# Substitutions in a nanobody designed against a Brachyspira sensor histidine kinase

The target is a sensor histidine kinase from Brachyspira, possibly a single domain of it.

Target sequence: MLIILTKNSFFIIEKPVRIYKASINGTLIKNYNLIIEDDQRHKFFILSSDCLDTIDRGYITICDRIKWNIKSKSPDPFIDFTNYEEGKQ

Starting nanobody, numbered sequentially along the chain: QVQLVETGGGLVQAGGSLRLSCAASGNISSIYAMGWFRQAPGKQRELVAAILRSGRAYYADSVKGRFTISRDNTKGSVYLQMNSLKPEDTAVYYCAAEVRTSDGYFPSYWGRGTQVTVSS

Modelled complex:
């Protein structure tokens, strides 16, 4: 389970199964979302950026938290992304 | 749509207690999770506590053992009991809700905030 805080949203994702990047259609400058999909095919639009490195940092942060939580007796579901731009649906 | 209104903020002495309330209106049956966040001037907004529809609760380490979150799913209300308050707890406290609808998008809604000031 993840609890993710952004500037304007918080997301509770009980069973994340896929974390991926996707292009945002219809923008003047090419932009990407970081997206989490759960076991019920719900999509959570977490971050956006015109820089893939920024999206990759967000991806790594989520993956590292999941790895930590698997090993820990006291998992921490909370991720603070308030310094990033919001995902765009 | 969901609207959230916080009450119960104010000025309190260090070591004192306050109880924050948040009333939801609109499509309250679609609310999956509610939470309290706080922001002090010049600082980032931080999680204080969150509670799922199931009653499962999560707390920031800085408030564990002092704060208790609870919710009334029937009324669409969430509460934050704040005990043993410290000056560093001074902030604007925001109520938030995650709505879950059948269209697969889970929007968040925020209250306007209530000020909590803890004096020494």
């Amino acid at each position: 389970m993840l609890i993710i805080l952004t500037k304007n949203s918080f997301f509770i994702i009980e069973k994340p199964v896929r974390i991926y990047k996707a292009s945002i259609n219809g923008t003047l400058i090419k932009n990407y979302n970081l997206i989490i999909e759960d076991d019920q095919r719900h999509k959570f639009f977490i971050l956006s950026s015109d820089c893939l490195d920024t999206i990759d940092r967000g991806y790594i942060t989520i993956c590292d938290r999941i790895k930590w939580n698997i090993k820990s007796k006291s998992p921490d579901p909370f991720i603070d992304f308030t310094n990033y731009e919001e995902g765009k649906q | 749509q969901v609207q959230l209104v916080e009450t119960g903020g104010g000025l309190v002495q260090a070591g004192g207690s306050l109880r924050l309330s948040c009333a939801a209106s609109g499509n309250i049956s679609s609310i999956y999770a509610m939470g309290w966040f706080r922001q002090a001037p010049g600082k980032q907004r931080e999680l204080v506590a969150a509670i799922l529809r199931s009653g499962r609760a999560y707390y920031a380490d800085s408030v564990k053992g002092r704060f208790t979150i609870s919710r009334d799913n029937t009324k669409g209300s969430v509460y934050l009991q704040m005990n043993s308050l410290k000056p560093e707890d001074t902030a604007v406290y925001y109520c938030a809700a995650e709505v879950r609808t059948s269209d697969g998008y889970f929007p968040s809604y925020w209250g306007r905030g209530t000020q909590v000031t803890v004096s020494s």

All structures here are modeled, and the effects on binding are computed estimates that no experiment has tested.

## 1. Ala33 to Tyr and Gly35 to Asp

Substituting Ala33 to Tyr and Gly35 to Asp in CDR1 gives a weaker predicted binder than the starting design, which remains the reference. Neither sequence has a reliable pose on the target, so contacts cannot explain the difference, and the effects of the added bulk and the added charge cannot be separated.

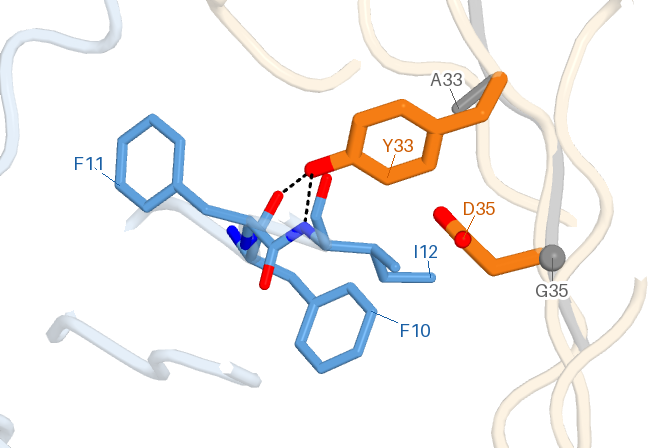
Ala33 to Tyr and Gly35 to Asp near target Phe10, Phe11 and Ile12, with the old binder laid onto the new pose, old side chains in gray, new ones in orange and target residues in blue. The close-ups each come from a single predicted structure, whose polar contacts are dashed; the text counts only contacts that most of the models share.

## 2. Ala96 to Tyr

For Ala96 to Tyr, at the start of CDR3, the prediction is looser binding than the reference. Again, neither model places the nanobody with confidence. A large aromatic ring may not fit where a methyl group sat, and the alanine stays.

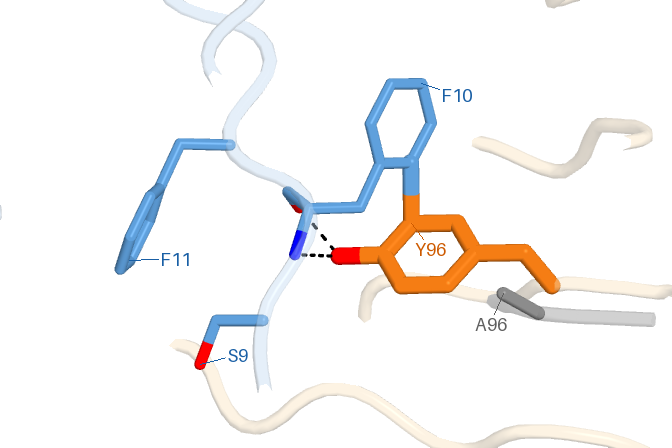
Ala96 to Tyr, with target Ser9, Phe10 and Phe11.

## 3. Tyr105 to Arg

The Tyr105 to Arg mutant, altered in CDR3, shows improved predicted binding and becomes the reference. The nanobody now adopts a credible pose, in which the long, positively charged arginine only grazes target Gln89. So marginal a contact does not account for the gain.

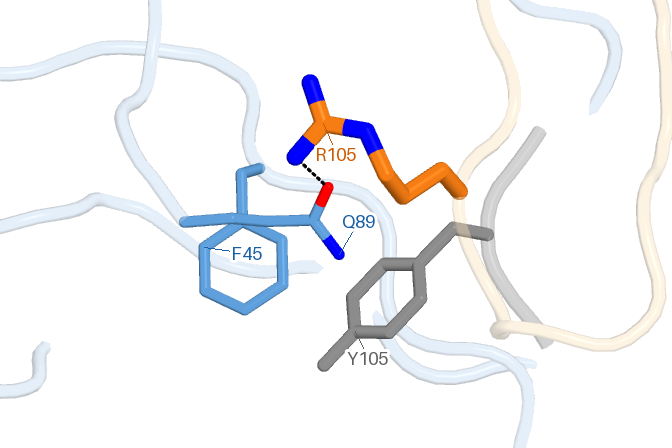
Tyr105 to Arg, with target Phe45 and Gln89.

## 4. Tyr32 to Glu and Tyr58 to Val

Should the binder carry Tyr32 to Glu in CDR1 and Tyr58 to Val in CDR2, its affinity is expected to fall. In the reference, Tyr32 hydrogen-bonds to target Glu14, and Tyr58 rests against target Met1 and Ile3. The mutant has no dependable pose. Glutamate could repel Glu14, and valine may be too short to cover the hydrophobic pair, but either could be responsible. Both tyrosines are kept.

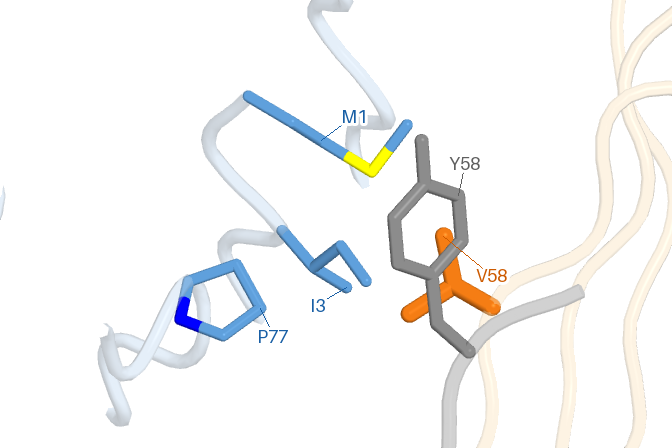
Tyr58 to Val, with target Met1, Ile3 and Pro77.

## 5. Ala96 to Asn

If Ala96 is changed to Asn, predicted binding goes down sharply, and the substitution is dropped. The reference alanine packs against target Phe10, whereas the mutant cannot be placed reliably. Since tyrosine also fares worse here, the position probably needs a small, nonpolar side chain beside the target's ring.

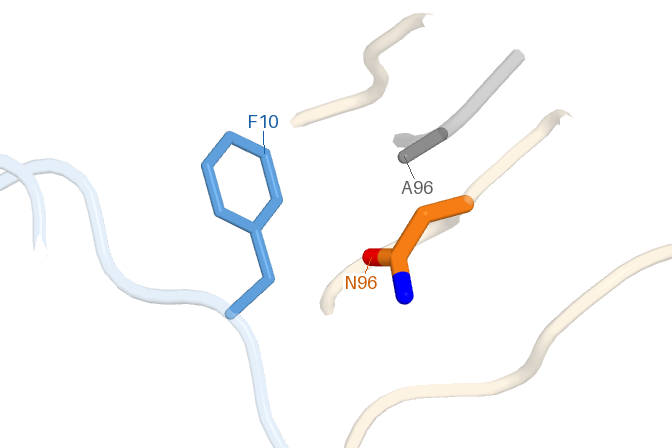
Ala96 to Asn, with target Phe10.

## 6. Ser108 to Val

Where Ser108 to Val is introduced in CDR3, modeled affinity drops steeply, so the reference stands. Serine lies against target Ser9 and Phe10 and hydrogen-bonds to the Phe10 backbone. With valine, the pose becomes uncertain. Valine has no hydroxyl, which suggests that a polar group matters next to this strand's backbone.

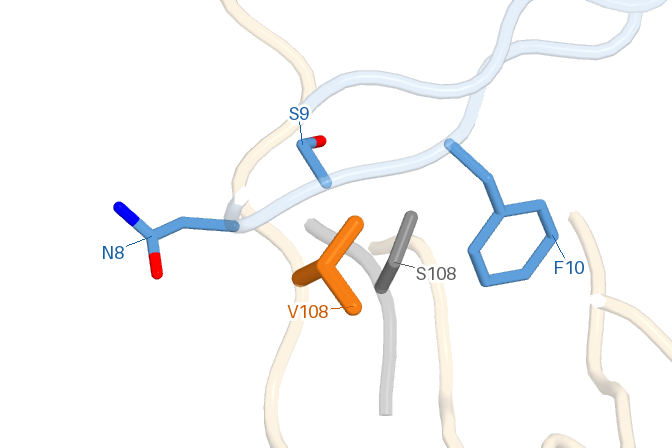
Ser108 to Val, with target Asn8, Ser9 and Phe10.

## 7. Phe106 to Leu

Substituting Phe106 to Leu in CDR3 leaves a weaker predicted binder, and it is not carried forward. The phenylalanine packs against target His42 and Phe44, while the leucine mutant lacks a well-defined pose. Hydrophobicity alone seems insufficient, perhaps because a flat ring fits these aromatic neighbors better than a branched aliphatic chain does.

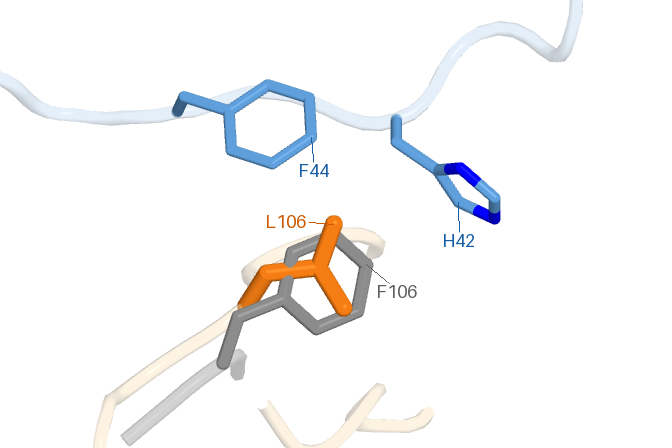
Phe106 to Leu, with target His42 and Phe44.

## 8. Tyr32 to Phe and Ser108 to Ile

For Tyr32 to Phe together with Ser108 to Ile, the prediction is much looser binding, and the reference is unchanged. Each substitution removes a hydroxyl from a residue that hydrogen-bonds to the target, Tyr32 to Glu14 and Ser108 to the Phe10 backbone. No reliable pose remains. The result agrees with that for valine at 108, although the share due to position 32 is unknown.

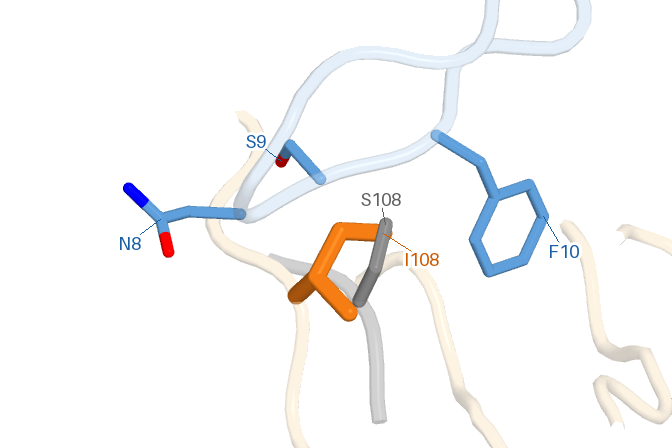
Ser108 to Ile, with target Asn8, Ser9 and Phe10.

## 9. Gly35 to Asp

The mutant with Gly35 to Asp alone shows greatly reduced predicted binding and is set aside. Gly35 makes only glancing contact with target Phe10, and with aspartate the model no longer settles on a pose. The glycine probably leaves room for that ring, where a carboxylate would add both crowding and a poorly solvated charge. This may also have contributed to the first mutant's result.

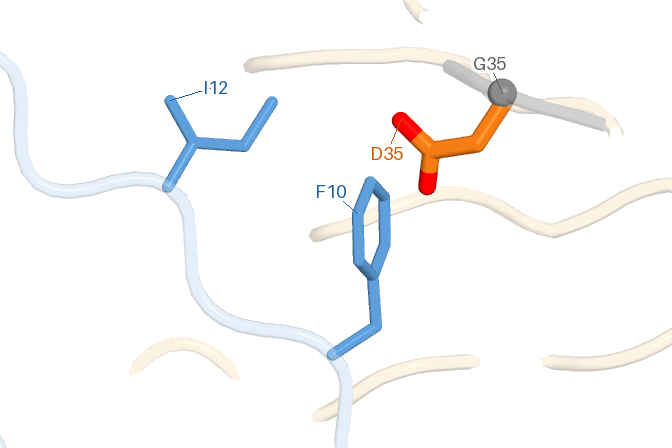
Gly35 to Asp near target Phe10 and Ile12, with the mutant laid onto the earlier design's pose.

## 10. Glu98 to Met

Should the binder carry Glu98 to Met in CDR3, its affinity is expected to rise markedly, and this mutant becomes the reference. Glutamate packs against target Phe10 and hydrogen-bonds to the Ile12 backbone. Methionine gives up that bond but lies against Phe10, Phe11, Ile12 and Phe44. A flexible, uncharged side chain plausibly suits this hydrophobic patch much better than a carboxylate.

The interface also adjusts elsewhere. Binder Gln44 gains a hydrogen bond to target Asn83, Arg100 meets target His42, and Tyr58 trades target Met1 for Pro77. Binder Tyr32 loses its bond to Glu14, and binder Arg45 leaves target Leu5.

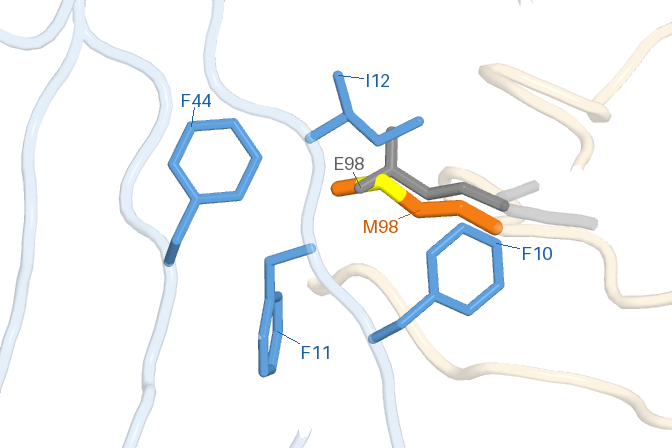
Glu98 to Met, with target Phe10, Phe11, Ile12 and Phe44.

## 11. Leu52 to Ile and Met98 to Phe

If Leu52 to Ile in CDR2 is combined with Met98 to Phe, predicted binding falls far below the reference, and neither is kept. Leu52 packs against target Ile12 and Glu14, and Met98 occupies the patch around Phe10, but the mutant has no trustworthy pose. A rigid ring may be unable to follow the surface as methionine does, though this pairing does not isolate that effect.

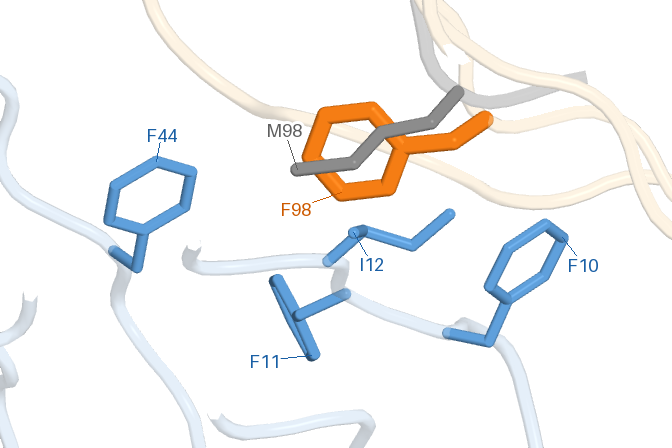
Met98 to Phe, with target Phe10, Phe11, Ile12 and Phe44.

## 12. Leu52 to Ile and Phe106 to Tyr

Where Leu52 to Ile is paired instead with Phe106 to Tyr, modeled affinity declines, and the reference is retained. Isoleucine keeps leucine's contacts with target Ile12 and Glu14. Tyrosine still packs against target His42 and Phe44 and adds a hydrogen bond to His42, while binder Gln44 loses its bond to Asn83. These contacts do not clearly explain the decline. Because Ile52 is compatible with a defined pose here, Phe98 is the likelier cause of the preceding mutant's larger loss.

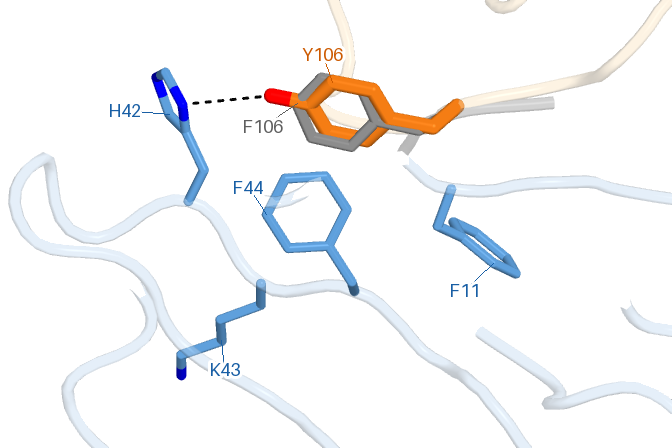
Phe106 to Tyr, with target Phe11, His42, Lys43 and Phe44.

## 13. Met98 to Asn

Substituting Met98 to Asn produces a far weaker predicted binder, so methionine stays. Asparagine touches target Phe10 and hydrogen-bonds to its backbone, but no longer reaches Phe11, Ile12 or Phe44. Elsewhere, binder Tyr58 regains target Met1. As with glutamate, a hydrogen bond at position 98 appears to be poor compensation for broad nonpolar contact.

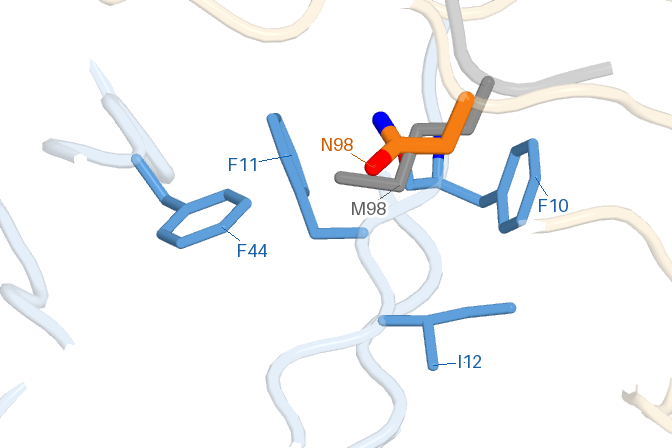
Met98 to Asn, with target Phe10, Phe11, Ile12 and Phe44.

## 14. Ala50 to Leu and Ser108 to Thr

For Ala50 to Leu in CDR2 together with Ser108 to Thr, the prediction is tighter binding, and both enter the reference. Alanine only brushes target Ile12, whereas leucine packs against Ile12 and Phe10. Threonine preserves serine's contacts with Ser9 and Phe10, including the hydrogen bond to the Phe10 backbone. Binder Leu47 shifts from target Ile3 to Leu5, Tyr58 from Pro77 to Met1, and Phe106 picks up Phe11.

Leucine may fill spare hydrophobic space, but neither substitution can be credited alone. Threonine is branched like valine, so its acceptance points to the missing hydroxyl as valine's likely shortcoming.

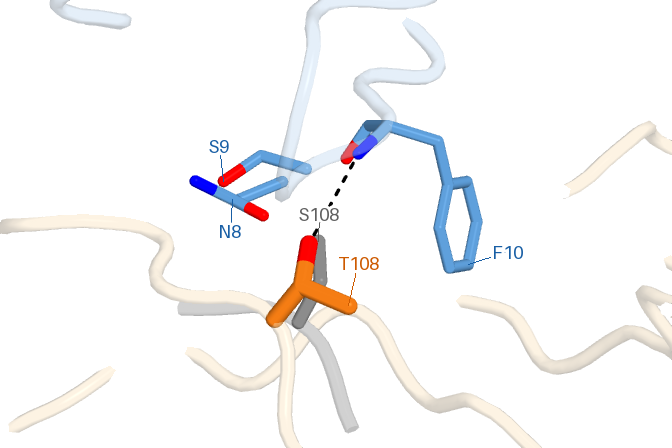
Ser108 to Thr, with target Asn8, Ser9 and Phe10.

## 15. Leu52 to Ser and Ser54 to Arg

The CDR2 mutant with Leu52 to Ser and Ser54 to Arg shows essentially unchanged predicted binding and does not replace the reference. Ser52 keeps contact with target Ile12 and exchanges packing against Glu14 for a hydrogen bond. Position 54, previously without a consistent partner, now brings a positive charge near target Lys15.

Binder Arg56 gains target Met1, and Tyr58 moves from Met1 to Pro77, while Leu47 loses Leu5 and Met98 loses Ile12. The new contacts may roughly offset the repulsion and the lost packing.

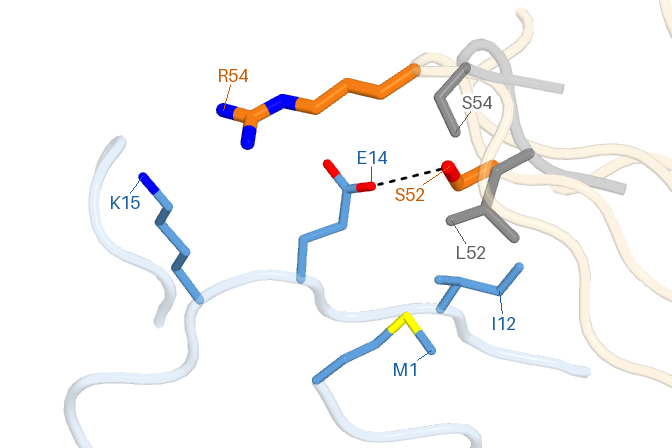
Leu52 to Ser and Ser54 to Arg, with target Met1, Ile12, Glu14 and Lys15.

## 16. Tyr58 to Asn

Should the binder carry Tyr58 to Asn, its affinity is expected to fall steeply, and the tyrosine is retained. Its ring covers target Met1, Ile3 and Phe78, whereas asparagine contacts Leu5 and Phe78 in a different pose of the nanobody. Together with the earlier mutant containing Val58, this suggests that a large side chain helps anchor the binder on this hydrophobic surface.

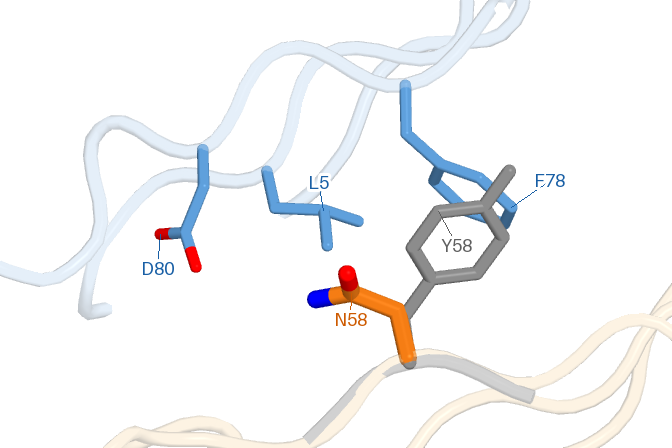
Tyr58 to Asn near target Leu5, Phe78 and Asp80, with the old binder laid onto the new pose.

## The resulting design and the target's preferences

The best design is mutant 14, which carries Ala50 to Leu, Glu98 to Met, Tyr105 to Arg and Ser108 to Thr. It has a confidently modeled interface and is predicted to bind far better than the starting nanobody.

Final sequence: QVQLVETGGGLVQAGGSLRLSCAASGNISSIYAMGWFRQAPGKQRELVALILRSGRAYYADSVKGRFTISRDNTKGSVYLQMNSLKPEDTAVYYCAAMVRTSDGRFPTYWGRGTQVTVSS

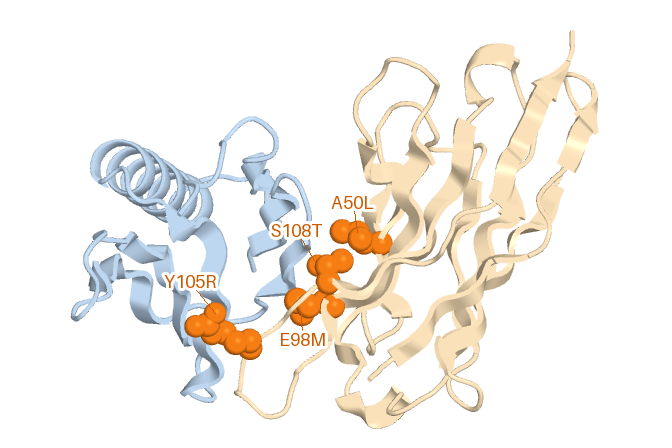
The final complex, with the target in pale blue, the binder in pale orange and side chains that differ from the start as orange spheres.

The predictions favor nonpolar coverage of the target strand bearing Phe10, Phe11 and Ile12. Binder Ala33, Phe37, Leu50 and Ala96 gather around Phe10, and the flexible Met98 spans the strand and reaches Phe44. Positions 35 and 96 do best with glycine and alanine, while position 108 favors a small hydroxyl-bearing residue that hydrogen-bonds to the Phe10 backbone. Framework Trp110 adds a bond to the backbone of target Asn8.

Aromatic residues are favored on the flanks, with binder Phe106 against target Phe11, His42 and Phe44, and binder Tyr58 over target Met1, Ile3 and Phe78, beside Leu47 on target Leu5. Arginine is preferred to tyrosine at 105, where it ends up against target Phe45.

The models argue against aspartate at 35, larger residues at 96, polar residues and probably rigid rings at 98, purely aliphatic residues at 108, and smaller replacements for Tyr58 or Phe106. Above all, they disfavor exchanging hydrophobic packing around target Phe10 for a hydrogen bond.